Mutating a nanobody against an EthD domain-containing protein

The target is an EthD domain-containing protein: MTESQPKREALLALTNPVEGKDAEFKEWYWGTHIPEILALPGFVAARRYRAADSAPDGPHRYTTIYEVEGSATEALDRLFTAGLGMSDTLDLTTLVMIPLVAEG

The starting nanobody, numbered sequentially along its chain, is: QVQLQESGGGLVQPGGSLRLSCAASGSFLGIGFRGWYRQAPGKQREQVATIYKGGTTEYADSVKGRFTISRDNAKNTVYLQMNSLKPEDTAVYYCNAFLKGLDGIYRTSWGQGTQVTVSS

A model of the two together, with the target as the first chain:
Amino acid sequence: MTESQPKREALLALTNPVEGKDAEFKEWYWGTHIPEILALPGFVAARRYRAADSAPDGPHRYTTIYEVEGSATEALDRLFTAGLGMSDTLDLTTLVMIPLVAEG
Amino acid sequence: QVQLQESGGGLVQPGGSLRLSCAASGSFLGIGFRGWYRQAPGKQREQVATIYKGGTTEYADSVKGRFTISRDNAKNTVYLQMNSLKPEDTAVYYCNAFLKGLDGIYRTSWGQGTQVTVSS
């Protein structure tokens, strides 16, 4: 007998604002972009993090973990297909996105 | 390992046109978006145009109505048609692609750039 539970997947978004645009980036990302993403099928929640003061030189200042119902890979495909605009305050040169599955 | 190669740059007179191409080669599992950036001497690199996986396009205000981004997915190539060129369009133009590598991670890849000079 399998005792498996439905597992949520996640999407890790590692971001930096363009230098000098931290406030504008947060206003857009938290106020516009995340809500637009959460309206897409499969995106359930977003948890927002910034680099801890104890780790000031890490490669990314802001991380968002999206909780995804169903496949994170398919959810990410829907995100790219929707063509949600990106602010010029997001530094595309350092952007990283990683799909994750639950390990428990 | 993805390589992006730009071509089509050169010297052109004001009011002229150029078409840039960027071919992607190597191993990758998917494309989220592709686009063009430019950097003029003494200025920060700026986004010029983006085309998303679904075909939606986005342009900087300074180029709207003059530049058109397009793609040929069979050739993994993105294009930038630049019309009505102005001296302020002089820059090194870089293509980028946000790609899913074989490790499953999406990252930005960049070309080496192609020079566009609108004659002074």

All structures and outcomes here are computed predictions, and none has been measured in the laboratory.

Trial 1 makes Y52T+G54S in the starting design, our first reference. In CDR2, Tyr52 rests on target Gly83 and Met86, while Gly54 grazes target Phe80 and Thr81. If we introduce both mutations, we see much looser predicted binding. No reliable complex emerges, and this trial alone cannot apportion the blame.

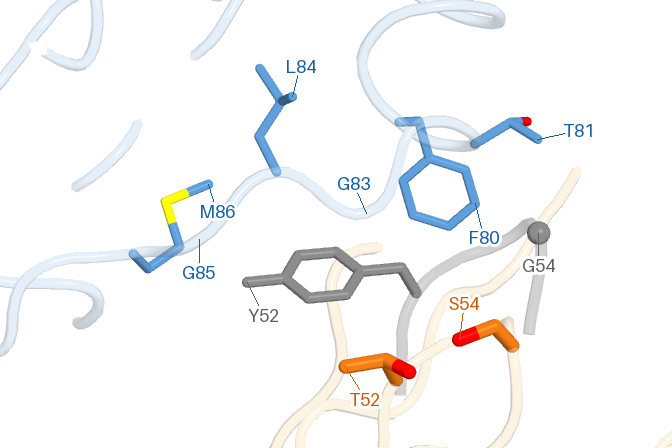
Y52T+G54S near target Phe80, Thr81, Gly83 and Met86, with old side chains in gray, new ones in orange and target residues in blue. The close-ups each come from a single predicted structure, whose polar contacts are dashed; a bond that most other predictions lack is treated as absent in the text.

Trial 2 is R107F, at a CDR3 arginine that only brushes target Leu95 and Val96. The predicted verdict is an impaired binder. The variant's placement is uncertain, and the arginine's slight contacts do not explain the loss.

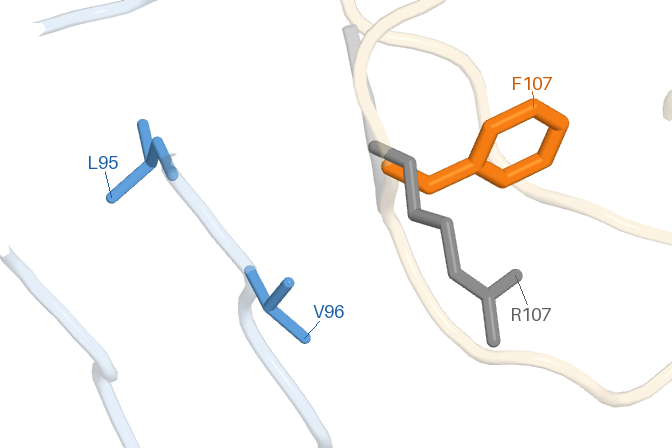
R107F beside target Leu95 and Val96.

Trial 3, K53Y, replaces a CDR2 lysine that lies against target Asp77 and Phe80 and forms a salt bridge with the aspartate. Here, modelled binding suffers. Tyr53 meets target Phe80 and Thr81, and binder Tyr106 gains a hydrogen bond to Asp77, but binder Phe33 and Tyr52 lose their packing on target Phe80 and Gly83, respectively. The new contacts probably cannot repay the lost charge pair and disturbed packing.

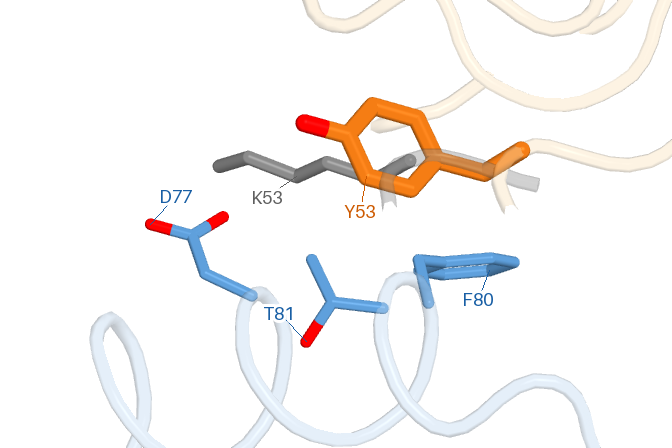
K53Y with target Asp77, Phe80 and Thr81.

Trial 4 takes Y52T alone, changing the ring that covers target Gly83 and Met86. With this mutation, we see far looser predicted binding and no dependable structure. Y52T is therefore damaging without G54S, likely because threonine is too short to cover the same surface.

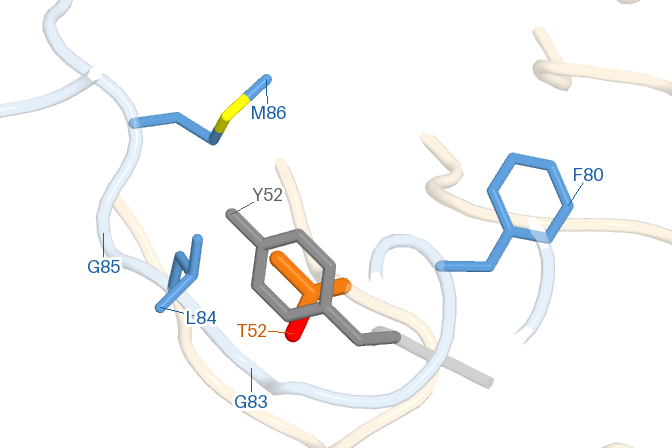
Y52T near target Phe80, Gly83 and Met86.

Trial 5 is Y106K. This CDR3 tyrosine contacts target Leu76, Phe80 and Met97, and its backbone hydrogen-bonds to that of Met97. The computed verdict is a severely impaired binder. The lysine's contacts cannot be assigned, but a charged, flexible chain is plausibly a poor substitute for a ring on this hydrophobic patch.

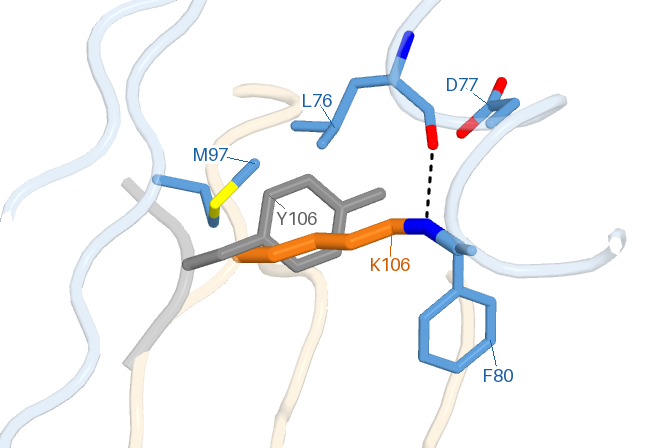
Y106K among target Leu76, Phe80 and Met97.

Trial 6, G32S+Y52N, alters a CDR1 glycine that skims target Phe80 and the tyrosine over target Gly83 and Met86. For this pair, predicted binding suffers greatly, leaving no credible complex. Losing the ring at 52 may again be responsible, though the serine's effect is not separated.

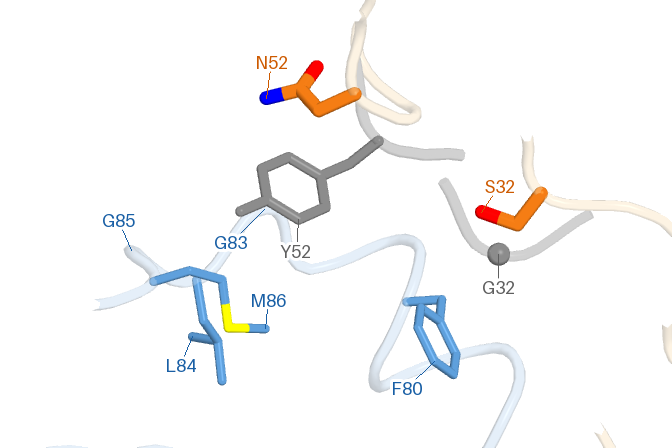
G32S+Y52N near target Phe80, Gly83 and Met86.

Trial 7 is T56F+F98W. Thr56 in CDR2 lightly touches target Ala82 and Gly83, while Phe98 in CDR3 nestles against target Phe80, Leu95, Val96 and Met97. If we enlarge both, we see much weaker modelled binding. No clear binding mode remains. Tryptophan may overcrowd a snug site, but either mutation could be at fault.

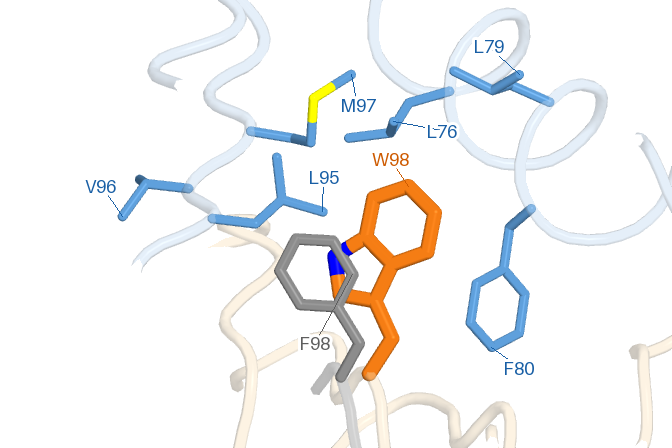
F98W among target Phe80, Leu95, Val96 and Met97.

Trial 8 makes G32F+F33R in CDR1, where Gly32 just reaches target Phe80 and Phe33 packs against target Phe80, Leu92 and Leu95. The predicted verdict is a greatly impaired binder, with no trustworthy placement. Pushing arginine's charge into a hydrophobic cluster is a likely cost, although the added ring at 32 may contribute.

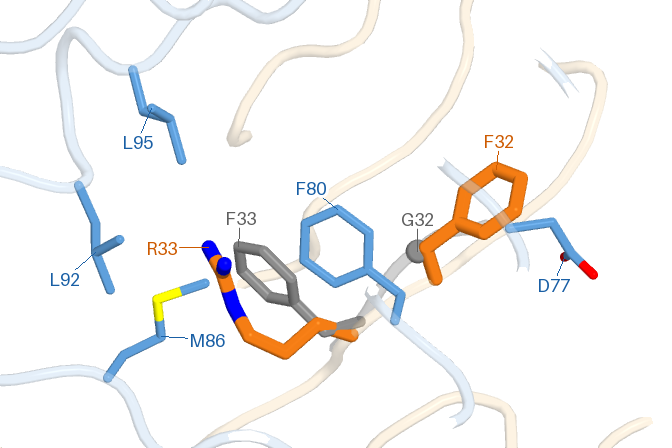
G32F+F33R with target Asp77, Phe80, Leu92 and Leu95.

Trial 9, K100R, changes a CDR3 lysine in marginal contact with target Thr73. In this case, predicted binding improves greatly, and the variant replaces the starting design as the reference. Arg100 lightly touches target Thr73 and Pro99. Arginine keeps the positive charge on a broader, longer-reaching group, but such faint contacts do not explain so large a gain.

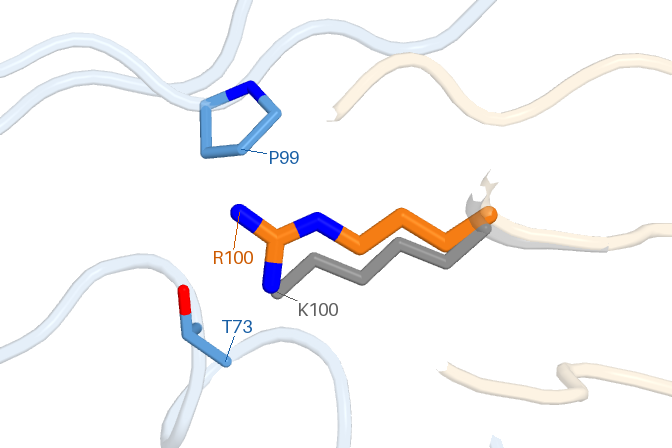
K100R beside target Thr73 and Pro99.

Trial 10 is G32Y+E58N. Binder Gly32 grazes target Phe80, and Glu58 in CDR2 grazes target Gly85 and Met86. If we introduce the pair, we see tighter predicted binding, so both join K100R in the reference. Tyr32 lies against target Asp77 and Phe80, whereas Asn58 only brushes Met86. Binder Arg100 settles onto target Thr73, and binder Tyr106 trades target Phe80 for Pro99. The new ring plausibly fills space that glycine left empty, but this trial cannot credit either mutation alone.

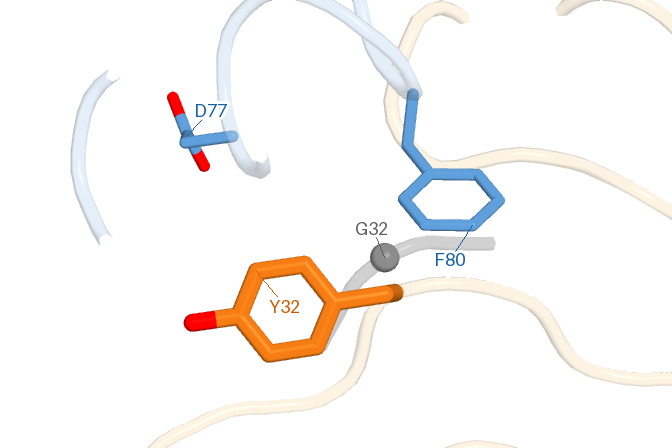
G32Y with target Asp77 and Phe80.

Trial 11, Y52F, removes the hydroxyl from a tyrosine that now packs against target Met86. The computed verdict is an improved binder, which becomes the reference. Phe52 reaches target Phe80 and Leu92 as well as Met86, while binder Asn58 and Thr108 gain hydrogen bonds to the target backbone at Met86 and Thr93, respectively. Taken with the threonine result, this suggests that the site needs a ring and accommodates a nonpolar one better.

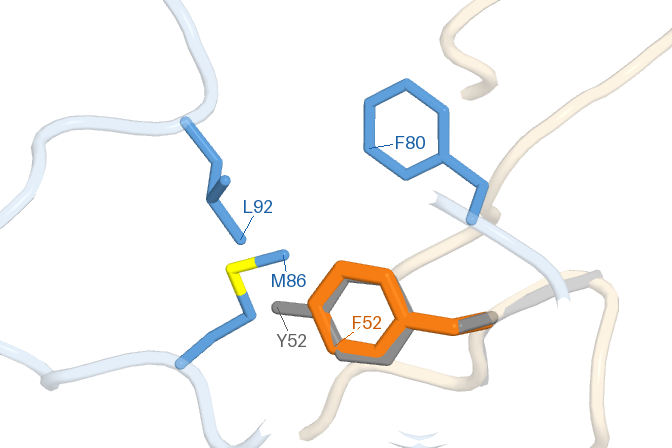
Y52F among target Phe80, Met86 and Leu92.

Trial 12 is Y32D+F33T. Binder Tyr32 leans on target Asp77 and Phe80, and its neighbor Phe33 on target Phe80, Leu92 and Leu95. With these mutations, modelled binding suffers badly, and the complex is poorly defined. Removing both rings probably strips away packing, and the new aspartate may also repel Asp77.

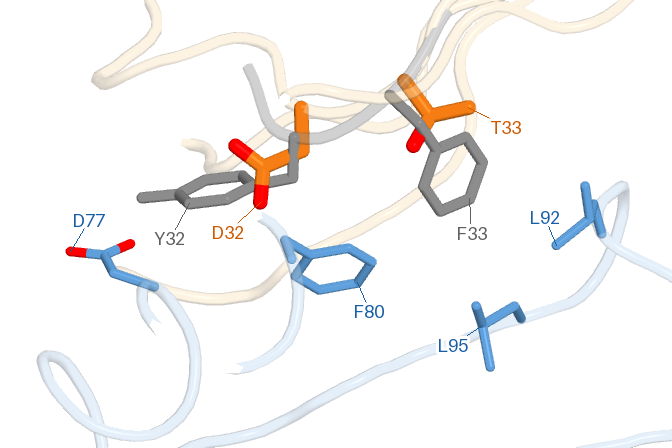
Y32D+F33T near target Asp77, Phe80, Leu92 and Leu95.

Trial 13 is G54Q+F98Y. In the reference, binder Gly54 shares a backbone-to-backbone hydrogen bond with target Phe80, and binder Phe98 contacts target Phe80, Leu95 and Met97. If we make both changes, we see far looser predicted binding and no reliable geometry. Glutamine might strain a turn suited to glycine, or the tyrosine hydroxyl might be buried without a partner. The two possibilities remain entangled.

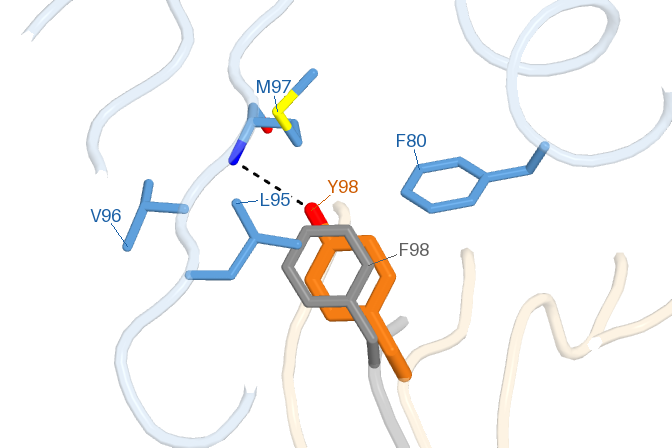
F98Y among target Phe80, Leu95, Val96 and Met97.

Trial 14, F33W, enlarges the ring that sits among target Phe80, Leu92 and Leu95. The predicted verdict is an impaired binder. Trp33 keeps Phe80 and Leu92 but loses Leu95, suggesting that shape matters more here than added hydrophobic area.

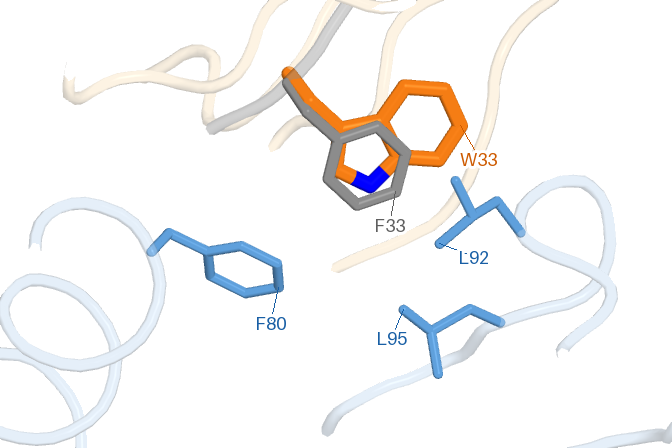
F33W with target Phe80, Leu92 and Leu95.

Trial 15, Y32H, exchanges the tyrosine on target Asp77 and Phe80 for a smaller, more polar ring. Here, predicted binding suffers heavily, and no convincing arrangement is found. Histidine may suit Phe80 poorly, but lost packing is an incomplete explanation, since earlier references form a modelled complex with only glycine here.

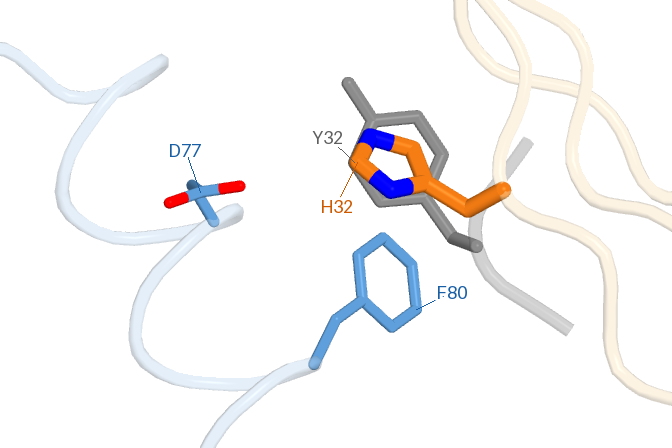
Y32H beside target Asp77 and Phe80.

Trial 16 is T108Q, at a CDR3 threonine hydrogen-bonded to the backbone of target Thr93. If we introduce glutamine, we see looser computed binding. Gln108 packs against Thr93 and hydrogen-bonds to the target backbone at Leu92 and Leu95. However, binder Phe98 loses its packing on target Phe80 and Leu95, binder Ile105 loses target Ile98, and binder Asp61 approaches the like-charged target Asp88. The longer side chain seems to gain local hydrogen bonds at the expense of the wider fit.

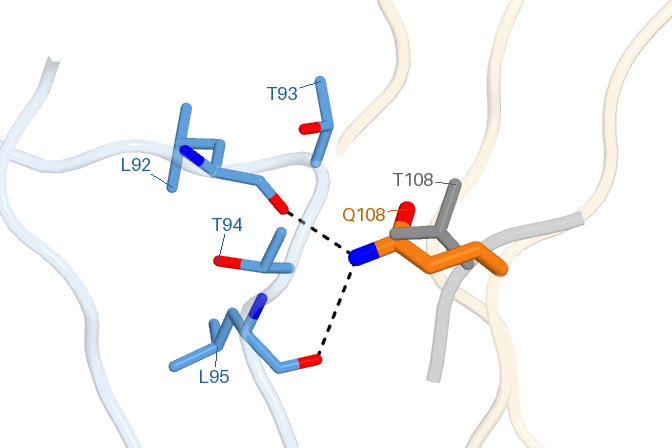
T108Q near target Leu92, Thr93 and Leu95.

Trial 17, Y32G, restores the original glycine in place of the ring against target Asp77 and Phe80. The modelled verdict is an impaired binder. Gly32 scarcely reaches Phe80. Binder Phe98 and Tyr106 regain target Val96 and Phe80, respectively, but binder Phe52 loses target Leu92, and binder Asn58 loses its hydrogen bond to target Met86. This reversal isolates a contribution from Tyr32, which probably steadies neighboring contacts as well as making its own.

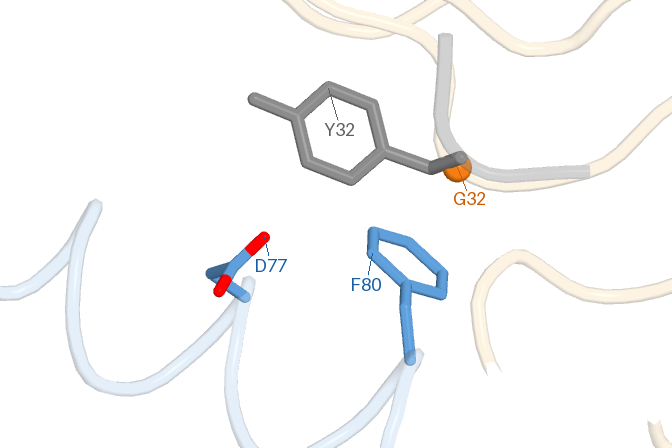
Y32G beside target Asp77 and Phe80.

The best design overall comes from trial 11, carries G32Y+Y52F+E58N+K100R, and is predicted to bind far better than the start, with a confidently modelled interface: QVQLQESGGGLVQPGGSLRLSCAASGSFLGIYFRGWYRQAPGKQREQVATIFKGGTTNYADSVKGRFTISRDNAKNTVYLQMNSLKPEDTAVYYCNAFLRGLDGIYRTSWGQGTQVTVSS

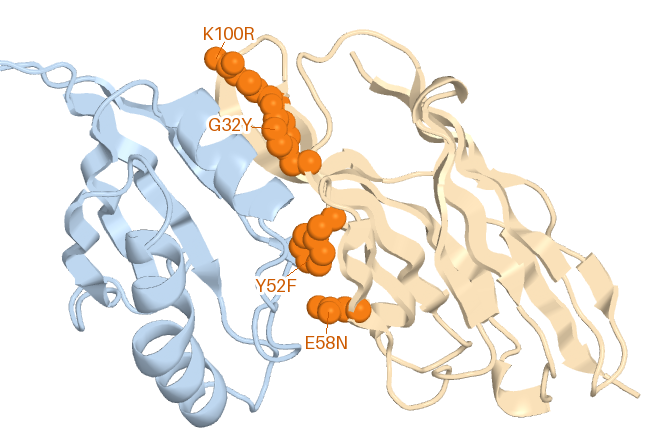
The whole final complex, with the target in pale blue, the binder in pale orange and side chains that differ from the start as orange spheres.

The predictions favor a binder that gathers aromatic rings around target Phe80 and the hydrophobic surface of Met86, Leu92, Leu95 and Met97. On the binder, that means tyrosine at 32 and phenylalanine at 33 and 52. Phe98 belongs to the same cluster, although its replacements appear only in paired mutations. Binder Tyr106 extends the packing to target Leu76, Met97 and Pro99 while pairing with the Met97 backbone.

Around these rings, the predictions favor binder Lys53 for its salt bridge to target Asp77, a compact Thr108 bonded to the target backbone, and arginine over lysine at 100, for reasons the contacts leave unclear. Binder Gly54 and Asn58 also hydrogen-bond to the target backbone, but neither is tested alone. The changes to avoid, by these predictions, are swapping interface rings for small, polar or charged residues, enlarging Phe33, making Lys53 or Arg107 aromatic, and adding hydrogen bonds at the cost of hydrophobic packing.